Client: The target is a Cupin type-2 domain-containing protein.

Target sequence: MEGRPMPITDPGPKPHVFDIEKATTGNDTYRTVAWTGRYLQVTLMSIPVGESIGLEVHPETDQFLRLEAGKGRCVMGPSEKDLPFQEDVEDDWAIQVPAGTWHDVINTGDEPLKLYVVYAPVHHAQGIVQQTAEDAEQDEESGKDEPPAYSVQPGEGKPDQTA

Starting nanobody: QLQLVESGGGLVQPGGSLRLSCEASGSTSPVVIMAWYRQAPGKQRELVAWISEEGSTIYADSVKGRFTISRDNAKNTVYLQMNSLRPEDTAIYYCAAFVSEGERTRRHWGKGTPVTVSS

Predicted starting complex, target first:
């Protein structure tokens, strides 16, 4: 490949290999879902200058975020009103967001913030592409951005914990 | 029907000061974050300063030490004290309010107030 990135197409819960650094830095969409398994999901994000992921909480989902370009500031806390965890973040840094933690990642630099996110369990629709944060908001409000039926959600598929 | 009303913009000489204010009204949900953004001609809108309801603040690197954000929670009003102004601070300054929507927040924009820093 002469530097041209491959199109990102989420094959669902099938074996898949790709250059995640090149895919992440080459992604210009707010969110592109790159792979959706039964238990975890990989998404690519580009956060424009002056924008953020948006302050939110996922009660039952852990997130791993890895920055591949740009600079930001991460805030986290027990409530939307109390965000005592704050760290500057940059290229090659990782952020772990525990389930139930209010969080945001804010682009504080002068170029797009490029990152990928691993959700466990799956959070977004398989293969969805959202060009802007506004598109992502509209998809959520319309019910278009839902995890696929094959994904395992909290309380589903749990074995009996006692033998 | 959240409404955001900015004021305090204008023309000022380099090295001067301005104080912007923005009152948020009409929200039935809590306003958890208030912020100032700015957009210079031909550039993307960028964050200037951000303040949580409990007083945590974030500043863009370009304004640290010169600008101070504060808020009056009883009035749902955010302020931006801008000192040591430079020509590169010239922009339309937008107030933003982030209102609670359960497990996420939604950002609302004001109409903006122009600031011009010129000799």
């Amino acid at each position: 490949m002469e530097g041209r990135p491959m199109p990102i197409t989420d094959p669902g819960p099938k074996p898949h290999v790709f250059d995640i650094e090149k895919a992440t830095t080459g992604n210009d969409t707010y969110r592109t879902v790159a792979w959706t398994g039964r238990y975890l999901q990989v998404t690519l994000m580009s956060i424009p200058v002056g924008e953020s992921i948006g302050l939110e909480v996922h009660p039952e989902t852990d997130q791993f975020l890895r920055l591949e370009a740009g600079k930001g500031r991460c805030v986290m806390g027990p409530s939307e009103k109390d965000l005592p965890f704050q760290e500057d973040v940059e290229d090659d840094w990782a952020i772990q967001v525990p389930a139930g933690t209010w969080h945001d990642v804010i682009n504080t630099g002068d170029e797009p913030l490029k990152l990928y996110v691993v959700y466990a369990p799956v959070h977004h629709a398989q293969g969805i592409v959202q060009q802007t944060a506004e598109d992502a908001e509209q998809d959520e409000e319309s019910g278009k951005d839902e995890p696929p039926a094959y994904s395992v959600q909290p309380g589903e598929g749990k074995p009996d914990q006692t033998a | 029907q959240l409404q955001l009303v900015e004021s305090g913009g204008g023309l000022v000489q380099p090295g001067g000061s301005l104080r912007l204010s923005c009152e948020a009204s009409g929200s039935t949900s809590p306003v958890v974050i208030m912020a100032w953004y700015r957009q210079a001609p031909g550039k993307q809108r960028e964050l200037v300063a951000w303040i949580s309801e409990e007083g945590s603040t974030i500043y863009a690197d370009s304004v640290k030490g010169r600008f101070t954000i504060s808020r009056d929670n009883a009035k749902n009003t955010v302020y931006l004290q801008m000192n040591s102004l430079r020509p590169e601070d010239t922009a339309i300054y937008y107030c933003a309010a982030f209102v609670s929507e359960g497990e996420r927040t939604r950002r609302h924009w004001g109409k903006g107030t122009p600031v011009t820093v010129s000799s």

Consultant: All structures and binding effects discussed here are inferred by computation, not observed in experiments.

Client: Round one swaps S56->N in the binder's CDR2, numbering sequentially along each chain. What happens?

Consultant: Computed binding goes up. Serine only grazes target L83 and Q86, whereas asparagine rests against L83 and hydrogen-bonds to its backbone. The longer amide side chain probably reaches a partner that the hydroxyl cannot. This design becomes the incumbent, the running best on which the next swap is made.

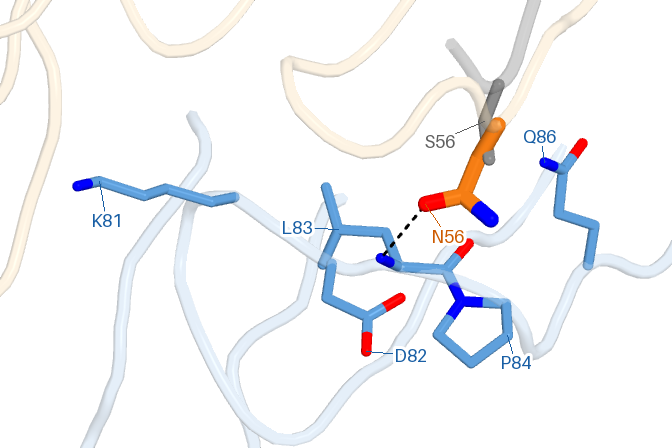
S56->N near target K81, D82, L83, P84 and Q86, with the old side chain gray, the new one orange and target residues blue. Only one of the repeated predictions is pictured each time, with dashes for its possible hydrogen bonds; the text goes by what most predictions agree on, which may be fewer bonds.

Client: What about E54->A, also in CDR2?

Consultant: It scores above the incumbent and is kept. Alanine gives up glutamate's packing against target K81, but retains the backbone hydrogen bond to K81 and the contact with D82. Removing a negative charge beside that aspartate plausibly relieves repulsion.

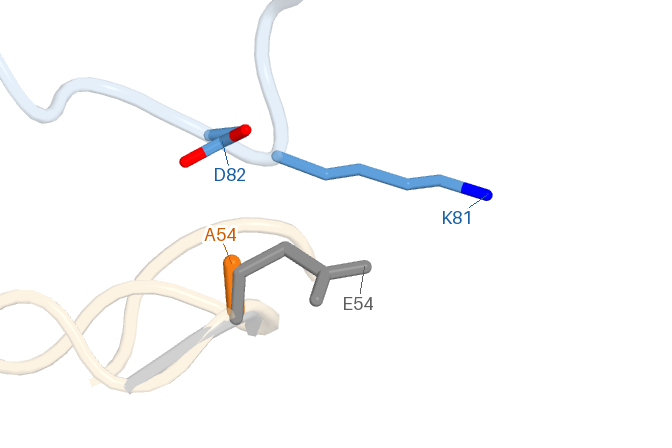
E54->A beside target K81 and D82.

Client: And F98->N with E101->L, in CDR3?

Consultant: Computed binding goes up, and both swaps carry forward. Binder F98 has no stable target contact, while N98 brushes target L55. Binder E101 sits near the like-charged target E137, which leucine just skims. Less repulsion is a reasonable explanation, even as binder R107 loses its salt bridge to target E51, but neither swap can take the credit alone.

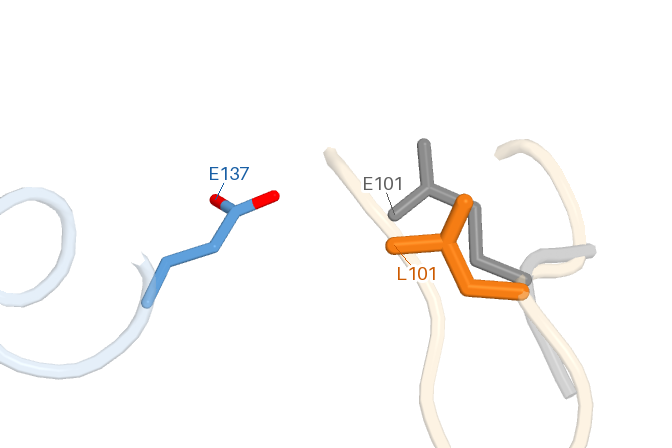
E101->L beside target E137.

Client: How does I33->V in CDR1 fare?

Consultant: It scores level with the incumbent, so isoleucine stays. Isoleucine lies against target L55, while valine, a carbon smaller, only grazes L55 and L83. That bit of hydrophobic contact seems to contribute little.

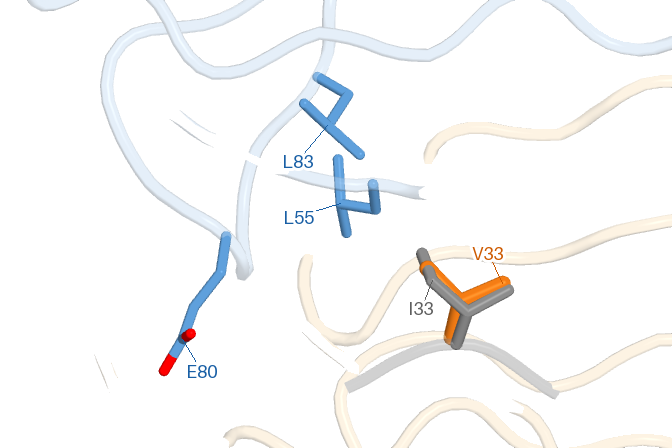
I33->V near target L55, E80 and L83.

Client: What does T105->Y do in CDR3?

Consultant: Computed binding goes down sharply, and the swap is dropped. Threonine nestles against target L55 and hydrogen-bonds to its backbone through both main chain and hydroxyl. Tyrosine keeps only the packing, and binder E103 also loses its backbone bond to target V57. The bulky ring probably pushes CDR3 out of alignment with this target loop.

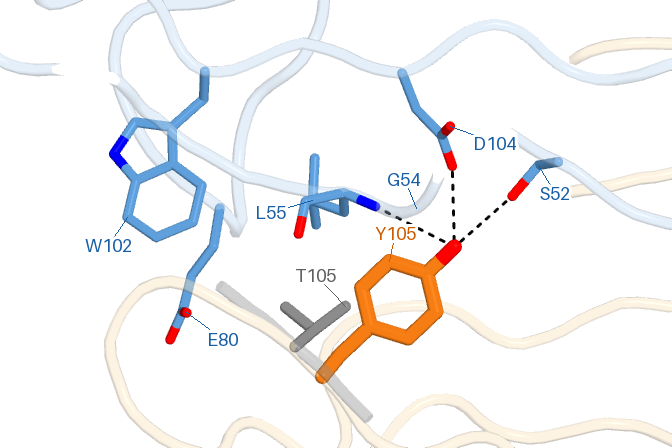
T105->Y among target S52, G54, L55, E80, W102 and D104.

Client: And S52->L in CDR2?

Consultant: That scores far below the incumbent, which stands. Serine hydrogen-bonds to the backbone of target K81. Leucine has no hydroxyl and leans on target L83 instead, while binder A54 loses its hold on target K81 and D82. Added hydrophobic contact apparently cannot replace a compact polar fit.

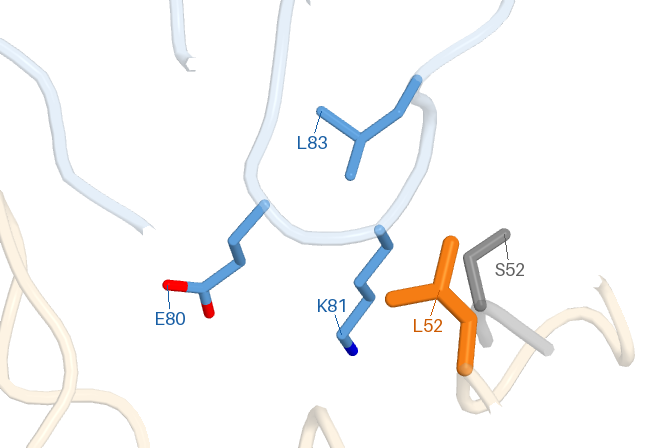
S52->L near target E80, K81 and L83.

Client: This round pairs E103->Y with R104->A in CDR3. What is the result?

Consultant: Computed binding is essentially unchanged, and neither is adopted. Tyrosine preserves glutamate's backbone bond to target V57 and its packing against V57 and P59. Alanine trades arginine's salt bridge to target E141 for faint contacts. That bridge may be dispensable, though the paired swaps could offset each other.

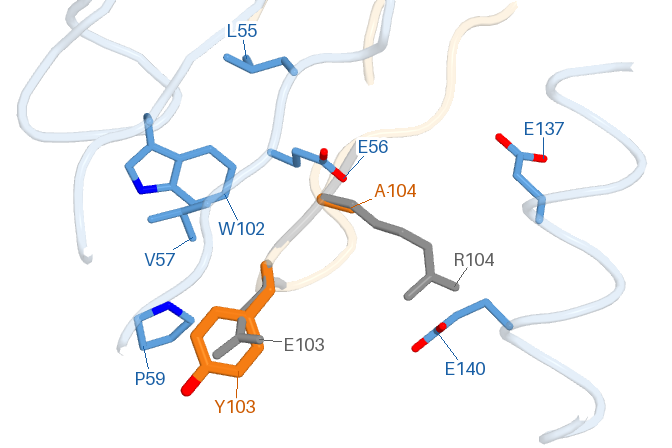
E103->Y and R104->A among target L55, E56, V57, P59, W102, E137 and E140.

Client: What about A54->Y in CDR2 with T105->I in CDR3?

Consultant: The pair scores far below the incumbent and is discarded. The old residues make backbone bonds to target K81 and L55, respectively, but the variant cannot be placed reliably on the target. There are no trustworthy new contacts to explain the drop, and either swap or both could be responsible.

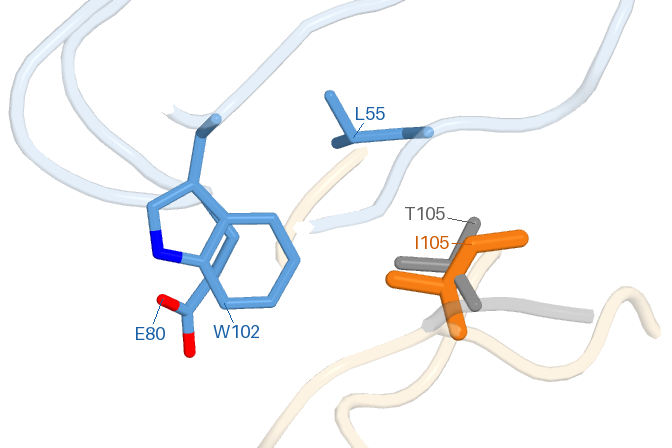
T105->I near target L55, E80 and W102.

Client: And R104->K together with T105->R?

Consultant: Computed binding goes down steeply, so the incumbent stays. Lysine keeps the positive charge but not the salt bridge to target E141. Arginine loses threonine's hydrogen bonds to target L55 and merely brushes L55, E56 and E137. Binder S52 and R106 also lose their bonds to target K81 and E141, respectively. Given T105->Y, replacing threonine is the likelier cause, though this round does not isolate it.

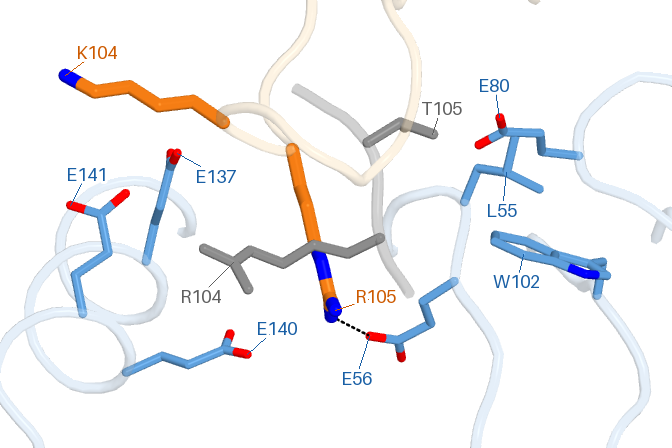
R104->K and T105->R among target L55, E56, E80, W102, E137, E140 and E141.

Client: How does T57->R in CDR2 compare?

Consultant: It scores about even and is not kept. The backbone of binder T57 hydrogen-bonds to target Q86, whereas arginine makes only glancing contact there. That bond does not appear decisive.

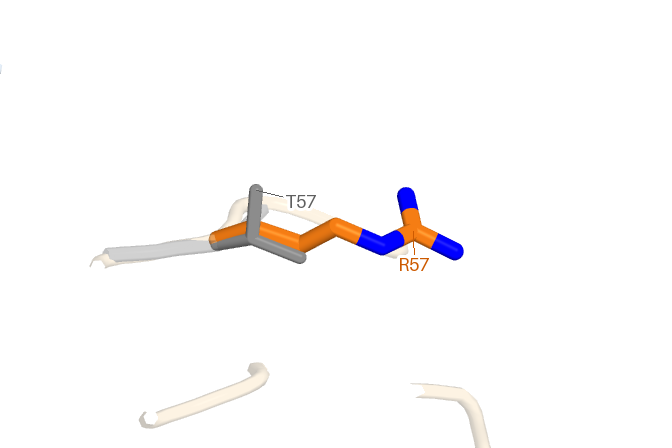
T57->R, with no target residue close enough to be drawn.

Client: What does E103->Y do on its own?

Consultant: Computed binding holds steady, and glutamate stays. Both residues make the backbone bond to target V57 and lie against V57 and P59. This suggests that R104->A was also roughly neutral in the earlier pair. Binder T105 loses its side-chain bond to target L55 here without evident cost, so threonine's shape and backbone pairing may matter more than its hydroxyl.

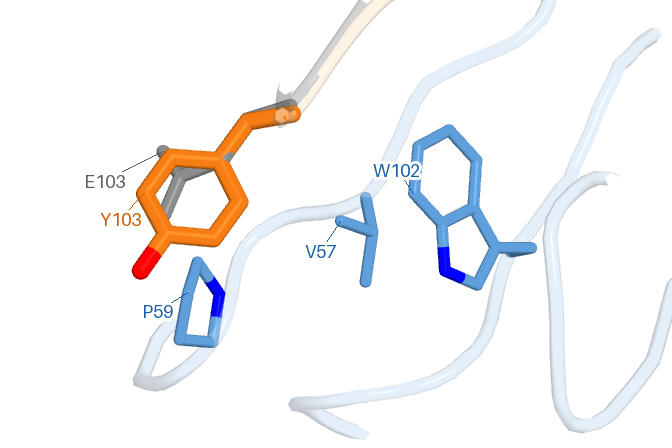
E103->Y near target V57, P59 and W102.

Client: And I58->Y in CDR2?

Consultant: The design scores on a par with the incumbent, which is retained. Either side chain rests against R73 on a target strand. Binder W50 gains contact with target Q86 and binder R106 loses packing against target E137, but the larger ring brings no net predicted benefit.

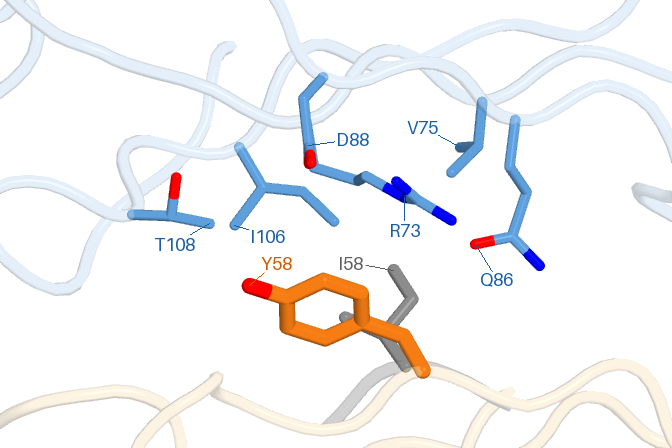
I58->Y among target R73, V75, Q86, D88, I106 and T108.

Client: What comes of R106->K in CDR3?

Consultant: There is no real change in computed binding, so arginine remains. It forms salt bridges with E137 and E141 on a target helix, while lysine keeps the bridge and packing with E137 only. A positive charge may suffice here, perhaps because binder R104 still pairs with target E141.

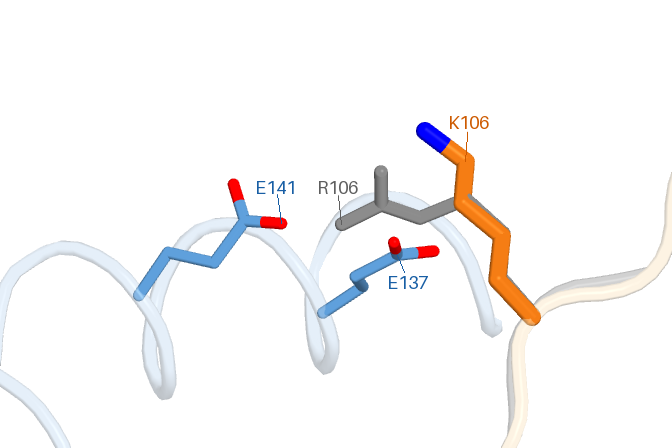
R106->K beside target E137 and E141.

Client: How about E103->D?

Consultant: It scores level and is left out. The shorter aspartate loses glutamate's packing against target V57 and P59 but keeps the backbone bond to V57. Since glutamate, tyrosine and aspartate fare alike, this position probably works mainly through its main chain.

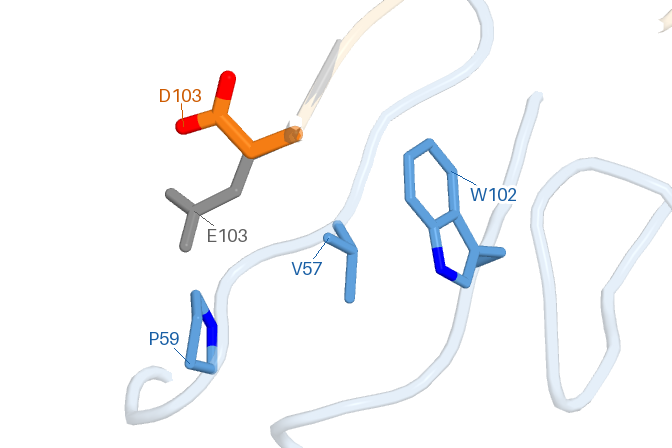
E103->D near target V57, P59 and W102.

Client: What happens with L101->N in CDR3?

Consultant: Computed binding goes down, so leucine stays. Leucine only skims target E137 and asparagine has no lasting contact, so direct contacts explain little. Binder E103 loses packing against target V57 and P59, but E103->D sheds that without penalty. An effect on loop shape is possible, and being uncharged is apparently not the whole story at this position.

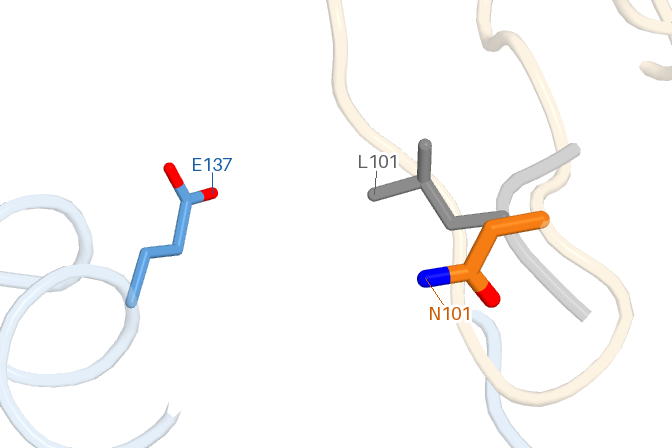
L101->N beside target E137.

Client: And N56->H in CDR2?

Consultant: It scores below the incumbent and is dropped. Histidine lies against target D82, L83 and P84 but lacks asparagine's hydrogen bond to the L83 backbone. Binder S52 and T57 also lose their bonds to target K81 and Q86. With serine and histidine both trailing, asparagine seems to have the reach and geometry that suit this loop.

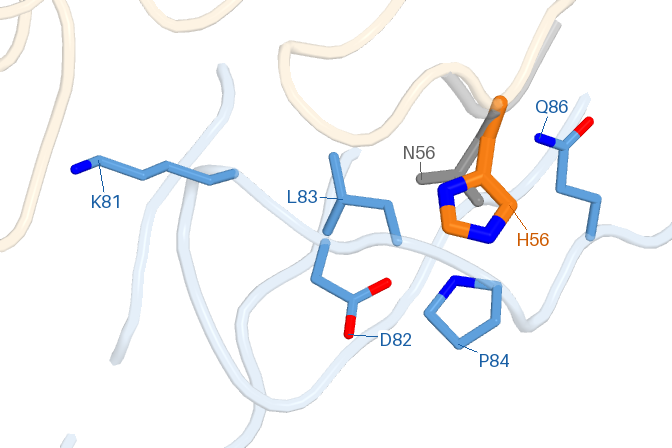
N56->H near target K81, D82, L83, P84 and Q86.

Client: Which design is best overall?

Consultant: The incumbent carrying S56->N, E54->A, F98->N and E101->L. It scores far above the start, and its interface is predicted with confidence.

Final sequence: QLQLVESGGGLVQPGGSLRLSCEASGSTSPVVIMAWYRQAPGKQRELVAWISEAGNTIYADSVKGRFTISRDNAKNTVYLQMNSLRPEDTAIYYCAANVSLGERTRRHWGKGTPVTVSS

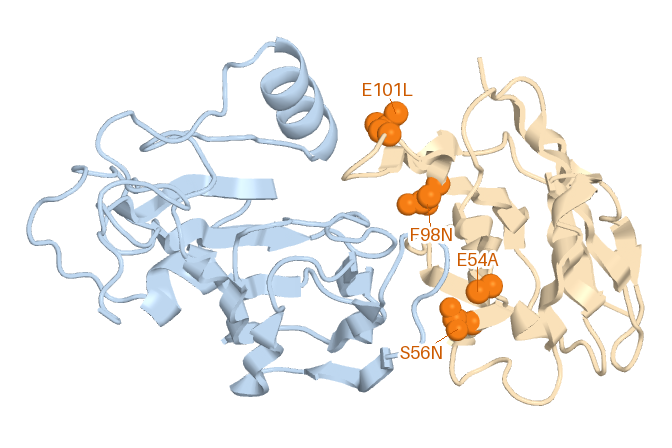
The whole final complex, with the target pale blue, the binder pale orange and side chains that differ from the start as orange spheres.

Client: So what does this target want from a binder?

Consultant: The predictions favor a close fit to the backbone of its loops. In CDR2, that means small, polar S52 and small, uncharged A54 at target K81 and D82, with the N56 amide reaching target L83. In CDR3, it means compact T105 paired with target L55, and the main chain of position 103, where several side chains serve, paired with target V57.

Around these, binder W50 covers hydrophobic target V75, L83 and I106, though no swap tests it. Positive R104 and R106 in the binder face the acidic target helix and tolerate some change. Leucine is favored over asparagine at binder position 101, while its advantage over glutamate is seen only alongside F98->N.

The predictions argue against acidic side chains beside target D82 and probably E137, against bulky replacements at binder positions 52 and 105, and against trading the hydrogen bonds to target K81 and L83 for extra packing.